The target was the CRISPR-associated endoribonuclease Cas2 from Leucothrix.

Target sequence: MSKRKSKPYLITYDISDKRRLQRVHRQLKSCAIAMQYSVFIAVMNESDRDELIEKLKQLIDEKQDDIRLYPLPQQPKWYAWGEALWPDGLTLTGDTPLPKVE

Starting minibinder sequence: MSEADEALRTLIRKFRRQNREGNLESAYQLLAIIIQVMYAFDEENESFKSEEQMEELVEIPRRARSASELARDLEVQVDKVEEVLRQ

Modelled complex:
């Protein structure tokens, strides 16, 4: 795999601490596209990927937190459309309200 | 296990946690991501396999009349994906 060729990466994370979660989210917002609060797509070559990994390691607690990067063979066609497909103003009656993701 | 399988299984675990906790918009977003990731790894197998899944994805929140119904309908779609992964 060429170090200069960019590839899309799926980045997922599970972070229990609110401050660390916000820091990781902020870092990824600066260099990637949010698909969901804890799932991002970034197009990076290997050098950019390694640099991002080092930055993320400085933000997390490696014993408690999980961050994973998965190279994708191609960029997904609709990487932002999940949020766009949720009907505006959707309100459901029932046992469970629709809370924000934490 | 392939990278595609690992990525999809990670996303499915996140989906089930969000759906079980009642975070239905987040669960819906994760389902959309799961379908897109399947596309990214399975482009050779034809986009028509994914059109039915995408059409259903669009309709689920529009027809749901309660949070419980929405959660169930989303779970059914992820179960279909998981079945494909088992082959």
């Amino acid at each position: 795999m060429s170090k200069r060729k960019s590839k899309p990466y799926l980045i997922t994370y599970d972070i229990s601490d609110k401050r660390r979660l916000q820091r990781v989210h902020r870092q990824l917002k600066s260099c990637a596209i949010a698909m969901q609060y804890s799932v991002f797509i970034a197009v990076m070559n290997e050098s950019d990927r390694d640099e991002l990994i080092e930055k993320l390691k400085q933000l997390i607690d490696e014993k408690q937190d999980d961050i994973r990067l998965y190279p994708l063979p191609q960029q997904p066609k609709w990487y932002a459309w999940g949020e766009a497909l949720w009907p505006d103003g959707l309100t459901l009656t029932g046992d469970t309200p629709l809370p924000k993701v934490e | 296990m392939s990278e595609a399988d690992e990525a999809l299984r990670t996303l499915i675990r996140k989906f089930r946690r969000q759906n079980r906790e009642g975070n239905l918009e987040s669960a819906y977003q994760l389902l959309a991501i799961i379908i897109q990731v399947m596309y990214a790894f399975d482009e050779e197998n034809e986009s028509f396999k994914s059109e039915e899944q995408m059409e259903e994805l669009v309709e689920i929140p529009r027809r749901a009349r309660s949070a419980s119904e929405l959660a169930r309908d989303l779970e059914v779609q992820v179960d279909k994906v998981e079945e494909v992964l088992r082959q």

All structures and binding outcomes described here were computed predictions, and none was measured experimentally.

## Mutant 1

Relative to the starting binder, the first template, p.Glu3Asp + p.Pro61Gln + p.Ala67Leu reduced predicted binding. Binder position 3 kept its contact with target Pro71, but Gln61 in helix 3 lost the proline's packing against target Trp86 and Pro87, and Leu67 made no stable contact. The binder shifted, possibly because a flexible polar side chain suited those rings less well.

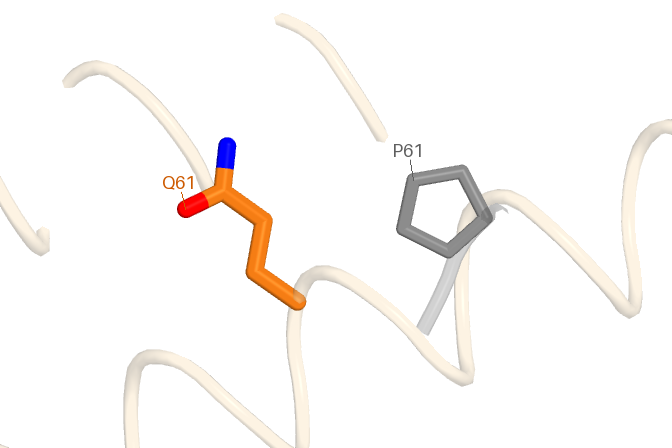
The p.Pro61Gln site, with the old binder laid onto the new pose and no target residue near enough to draw; close-ups show old side chains gray, new ones orange and target residues blue. Each close-up shows one of several predicted models, with close polar atoms joined by dashes; the description keeps to bonds found in a majority of the models.

## Mutant 2

Predicted binding was essentially unchanged by p.Arg17Lys + p.Tyr28Phe + p.Ala67Val. Binder Lys17 lost the salt bridge to target Asp14, while Phe28 still lay against target Leu85 and Trp86 without its hydroxyl. In helix 4, Val67 made firmer contact with target Leu92 and Gly94, which may have offset the loss.

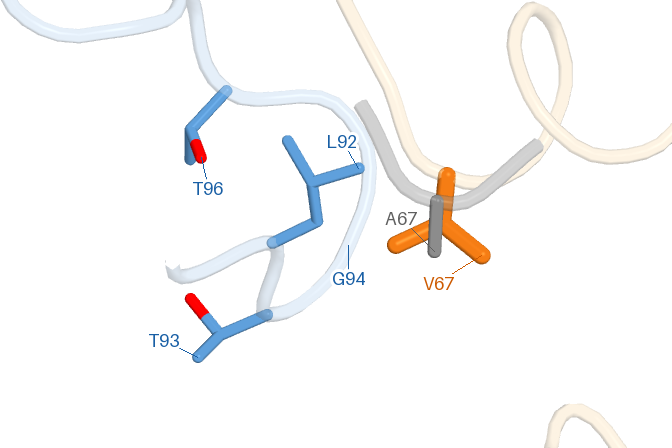
The p.Ala67Val change beside target Leu92, Thr93, Gly94 and Thr96.

## Mutant 3

The p.Leu11Gln + p.Val58Phe mutant was predicted to bind far worse and could not be placed reliably. In the template, binder Leu11 in helix 1 rested on target strand residues Leu10 and Val39, and binder Val58 met target Leu85. Either a polar amide on the hydrophobic strand surface or added bulk in helix 3 could have been responsible.

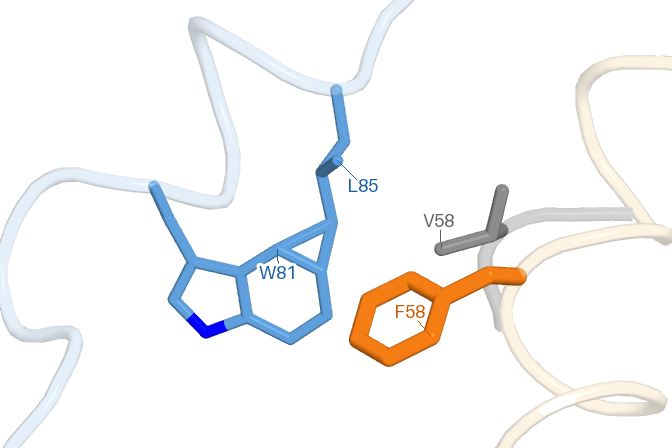
The p.Val58Phe change, laid onto the template's pose, with target Trp81 and Leu85.

## Mutant 4

Together, p.Arg65Tyr + p.Ser66Thr greatly reduced predicted binding, leaving no dependable model of the complex. Both lay in the binder loop before helix 4, where Arg65 had no stable target contact and Ser66 only grazed target Leu92 and Thr93. These sparse contacts did not explain the loss.

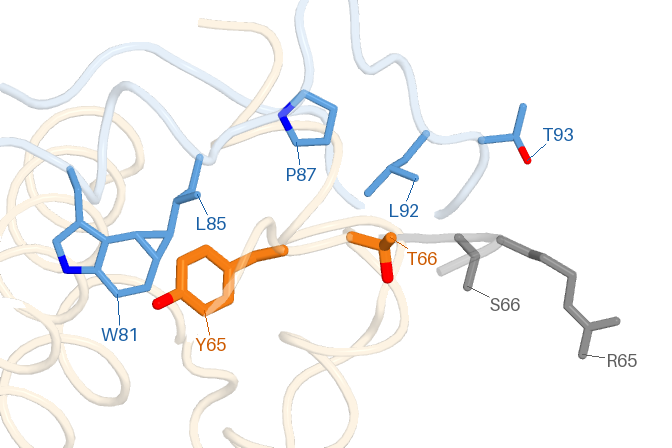
The p.Arg65Tyr + p.Ser66Thr changes, laid onto the template's pose, with target Pro87, Leu92 and Thr93.

## Mutant 5

The combination p.Ala7Glu + p.Arg62Gln + p.Arg65Gln was predicted to impair binding severely, and the binder's placement became uncertain. Binder Ala7 had rested against target Tyr70, and binder Arg62 against target Pro87. Burying a carboxylate beside the aromatic ring may have been costly, although removing the arginines could also have mattered.

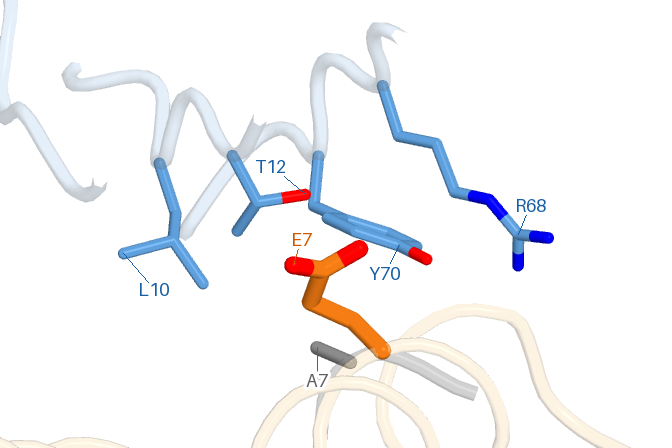
The p.Ala7Glu change, laid onto the template's pose, with target Leu10, Thr12, Arg68 and Tyr70.

## Mutant 6

With p.Gln29Ala + p.Glu43Tyr, the design was predicted to bind worse. Binder Ala29 kept only a marginal contact with target Met35, and loop residue Tyr43 lost the glutamate's hydrogen bond to target Gln74. New packing between binder Ala40 and target Pro76 apparently did not compensate.

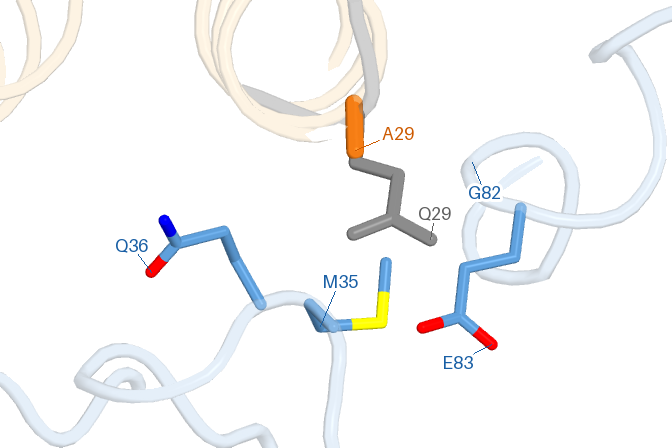
The p.Gln29Ala change near target Met35, Gln36, Gly82 and Glu83.

## Mutant 7

Predicted binding was sharply reduced by p.Ala7Val + p.Gly22Leu + p.Leu24Val, and no reliable arrangement emerged. Binder Ala7 had contacted target Tyr70, whereas binder Gly22 and Leu24 only skimmed the target. Glycine permits turns that other residues disfavor, so replacing it may have strained the loop between helices 1 and 2.

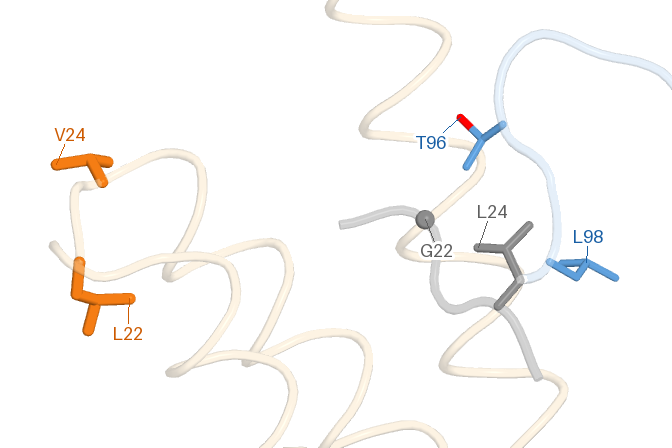
The p.Gly22Leu + p.Leu24Val changes, laid onto the template's pose, with target Thr96 and Leu98.

## Mutant 8

The pair p.Glu25Tyr + p.Met54Lys left predicted binding about the same. Binder Tyr25 in helix 2 kept the contact with target Trp86 and also reached target Leu98 and Pro99, while binder Lys54 lost the methionine's packing against target Trp81. The pose shifted, and the gains and losses may have cancelled out.

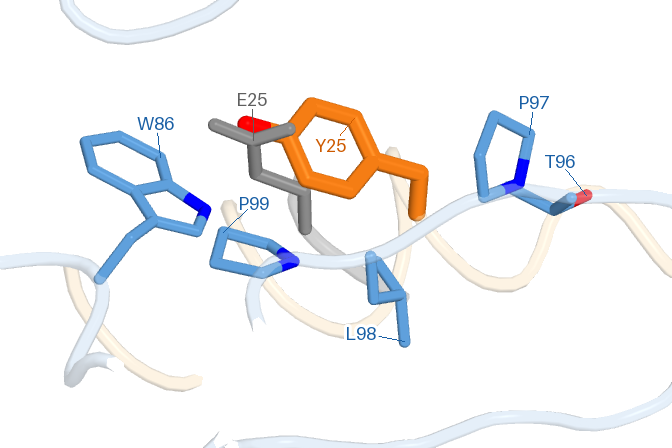
The p.Glu25Tyr change with target Trp86, Leu98 and Pro99.

## Mutant 9

Introducing p.Leu11Gly + p.Leu24Thr + p.Tyr39Leu strongly reduced predicted binding and left the complex poorly defined. Glycine removed the binder side chain that had covered target Leu10 and Val39, whereas binder Leu24 and Tyr39 had been peripheral. Like mutant 3, this suggested a need for hydrophobic bulk at position 11, though neither isolated it.

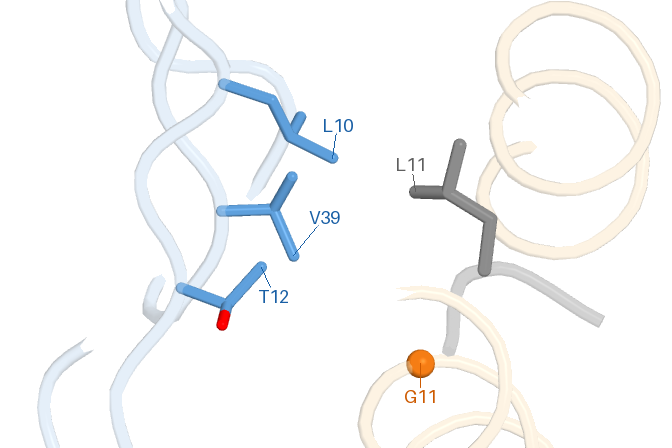
The p.Leu11Gly change opposite target Leu10, Thr12 and Val39.

## Mutant 10

The p.Glu25Val + p.Gln36Trp mutant was predicted to bind worse. Binder Trp36 in helix 2 lay against target Met35, Trp78 and Trp81 but lost the hydrogen bond to the Trp78 backbone, and binder Val25 traded target Trp86 for Leu98. The bulky indole may have driven the accompanying shift, which cost helix 3 its contacts with target Leu85 and Trp86.

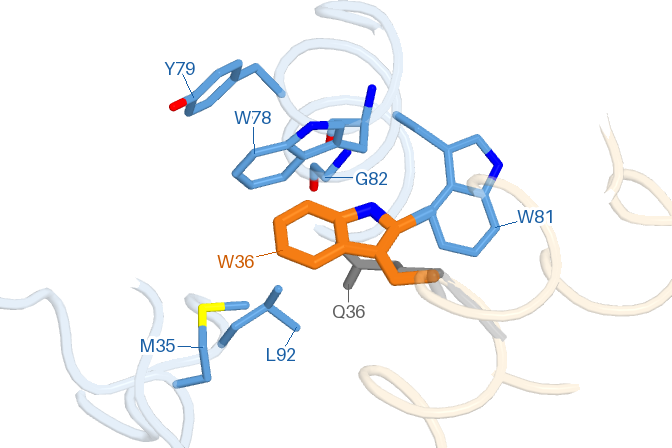
The p.Gln36Trp change, with the old binder laid onto the new pose, beside target Met35, Trp78 and Trp81.

## Mutant 11

A large reduction in predicted binding followed p.Gln18Arg + p.Met54Phe. Locally, binder Arg18 gained hydrogen bonds to target Gln36 and Ser38, and binder Phe54 still met target Trp81. However, the pose moved, breaking hydrogen bonds from binder Thr10 to target Arg68 and from binder Gln36 to the target Trp78 backbone. These losses did not fully explain the size of the effect.

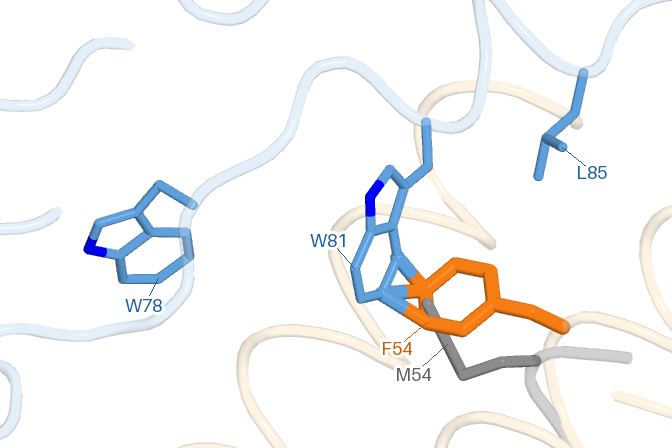
The p.Met54Phe change with target Trp78, Trp81 and Leu85.

## Mutant 12

The pair p.Ala7Ile + p.Asn23Asp improved predicted binding, and this mutant became the template. Binder Ile7 kept the contact with target Tyr70, plausibly covering more of its ring, while loop residue 23 still had no stable target contact. Binder Gln18 and the Ser26 backbone gained hydrogen bonds to target Gln36, although binder Gln36 lost its bond to the target Trp78 backbone. Neither change was tested alone.

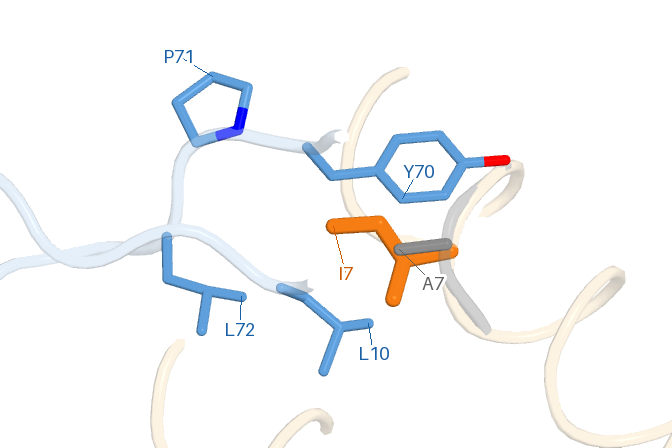
The p.Ala7Ile change beside target Leu10, Tyr70, Pro71 and Leu72.

## Mutant 13

On the new template, p.Ile7Tyr + p.Lys14Leu + p.Ala40Leu was predicted to impair binding severely, with no trustworthy placement. Leucine could not reproduce the hydrogen bonds from binder Lys14 to target Ser38 and the Tyr13 backbone. Larger side chains at binder positions 7 and 40 may also have crowded target Tyr70 and Trp78, respectively.

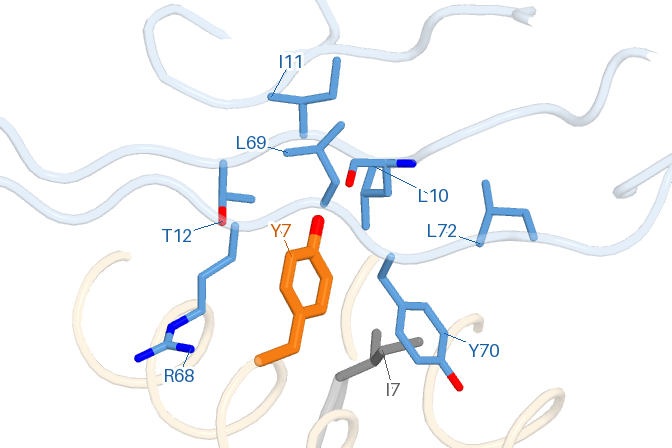
The p.Ile7Tyr change with target Leu10, Thr12, Arg68 and Tyr70.

## Mutant 14

Predicted binding was reduced by p.Gln77Met + p.Val81Gln. Neither helix 4 position engaged the target before or after, yet binder Tyr28 and Gln29 lost contact with target Gly82, and binder Gln36 lost a hydrogen bond to the target Tyr79 backbone. The effect was presumably indirect, perhaps through altered packing of the binder's helices.

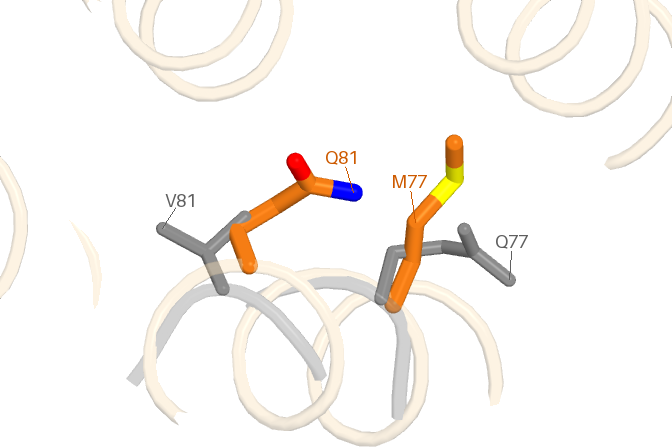
The p.Gln77Met + p.Val81Gln changes, with the old binder laid onto the new pose and no target residue near enough to draw.

## Mutant 15

The p.Gln29Glu + p.Gln36Asn + p.Ala67Lys mutant was predicted to bind better and became the template. Binder Asn36 kept the hydrogen bond to the target Tyr79 backbone and nestled against Tyr79 as well as target Trp78 and Trp81. Binder Glu29 stayed against target Gln36, while binder Lys67 left target Leu92 and Thr93.

The pose shifted, bringing binder Tyr28 onto target Leu98, Pro99 and Val101. A closer fit of the shorter amide and this new hydrophobic packing may have contributed, but no single change could be credited.

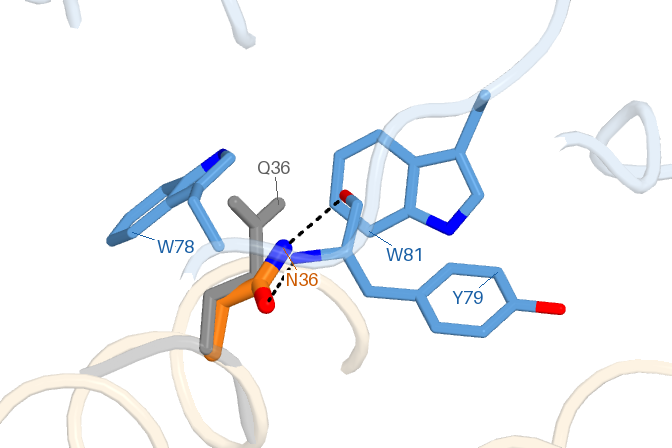
The p.Gln36Asn change, with the old binder laid onto the new pose, beside target Trp78, Tyr79 and Trp81.

## Mutant 16

Against this template, p.Thr10Asn + p.Arg17Lys + p.Lys80Arg reduced predicted binding. Binder Asn10 formed hydrogen bonds to target Thr12 and Tyr70 but no longer to Arg68. Binder Lys17 lost the salt bridge to target Asp14, which binder Arg13 took over, and position 80 stayed clear of the target. A shift also pulled binder Tyr28 off target Leu98, Pro99 and Val101, which may have mattered more, since mutant 2 had tolerated Lys17.

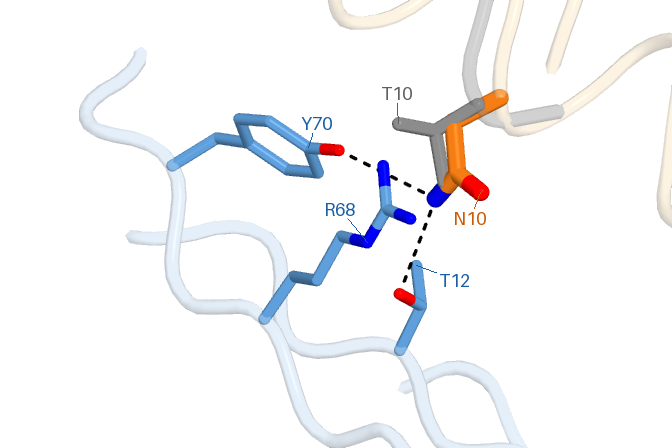
The p.Thr10Asn change with target Thr12, Arg68 and Tyr70.

## Mutant 17

With p.Arg13Asn + p.Asn36Leu + p.Tyr39Phe, the design was predicted to bind far worse and could not be positioned with confidence. The changes removed the binder Asn36 amide that bonded to the target Tyr79 backbone and the binder Tyr39 hydroxyl that bonded to target Thr93. These losses probably outweighed any relief of repulsion between binder Arg13 and target Arg68.

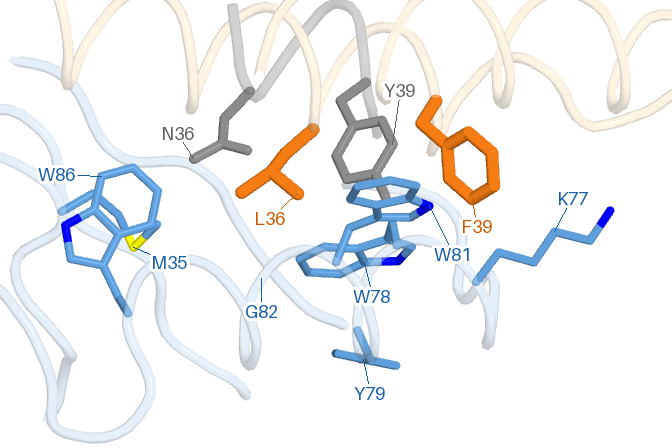
The p.Asn36Leu + p.Tyr39Phe changes near target Lys77, Trp78, Tyr79 and Trp81.

## Mutant 18

The combination p.Asp23Ala + p.Leu24Trp + p.Tyr28His was predicted to impair binding. Binder His28 lost the tyrosine's contacts with target Leu98, Pro99 and Val101, and binder Ala23 and Trp24 supplied none. Binder Leu57 and Pro61 also parted from that target segment, suggesting that the smaller, more polar ring suited its hydrophobic surface poorly.

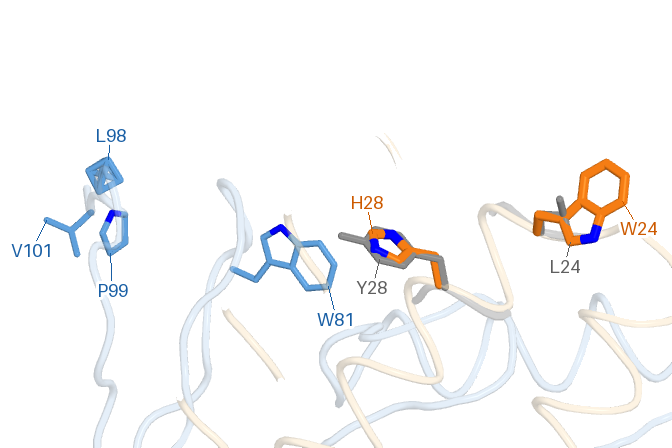
The p.Tyr28His + p.Leu24Trp changes with target Trp81, Leu98, Pro99 and Val101.

## Final design

Mutant 15 was the best design and was predicted to bind far better than the starting binder. It carried p.Ala7Ile + p.Asn23Asp + p.Gln29Glu + p.Gln36Asn + p.Ala67Lys, and its interface was modelled with confidence.

Final sequence: MSEADEILRTLIRKFRRQNREGDLESAYELLAIIINVMYAFDEENESFKSEEQMEELVEIPRRARSKSELARDLEVQVDKVEEVLRQ

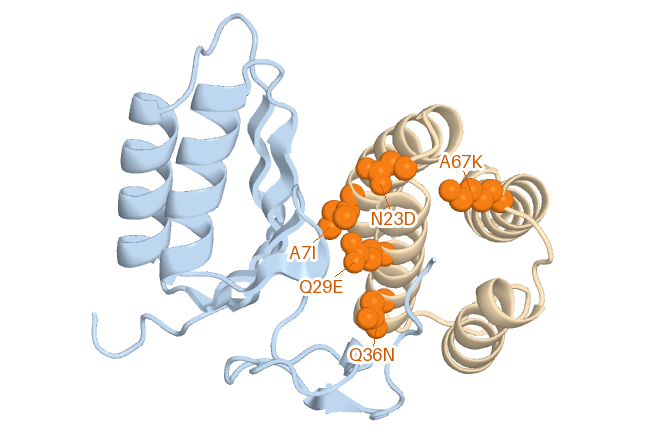
The final complex, with the target pale blue, the binder pale orange and side chains that differ from the start as orange spheres.

On binder helix 1, the predictions favored aliphatic side chains against the target's strands, with Ile7 on target Tyr70 and Leu11 on target Leu10. Polar residues flanked them: binder Thr10 bonded to target Arg68 and Tyr70, and the positively charged binder Lys14 and Arg17 paired with target Asp14.

On helix 2, they favored a large aromatic ring at position 28 for target Leu98, Pro99 and Val101, and a short amide at position 36 that could reach the backbone amid target Trp78, Tyr79 and Trp81. Binder Ile33, Tyr39, Ala40 and Phe41 extended this face, supported by nonpolar Met54, Leu57, Val58 and Pro61 in helix 3.

Because changes always came in groups, what to avoid remained an inference. The predictions disfavored designs with glutamine or glycine at binder position 11, glutamate or tyrosine at 7, hydrophobic replacements at 14 or 36, or histidine at 28. They also argued for caution at binder Gly22, Arg65 and Ser66, loop residues whose replacement accompanied large predicted losses despite little contact with the target.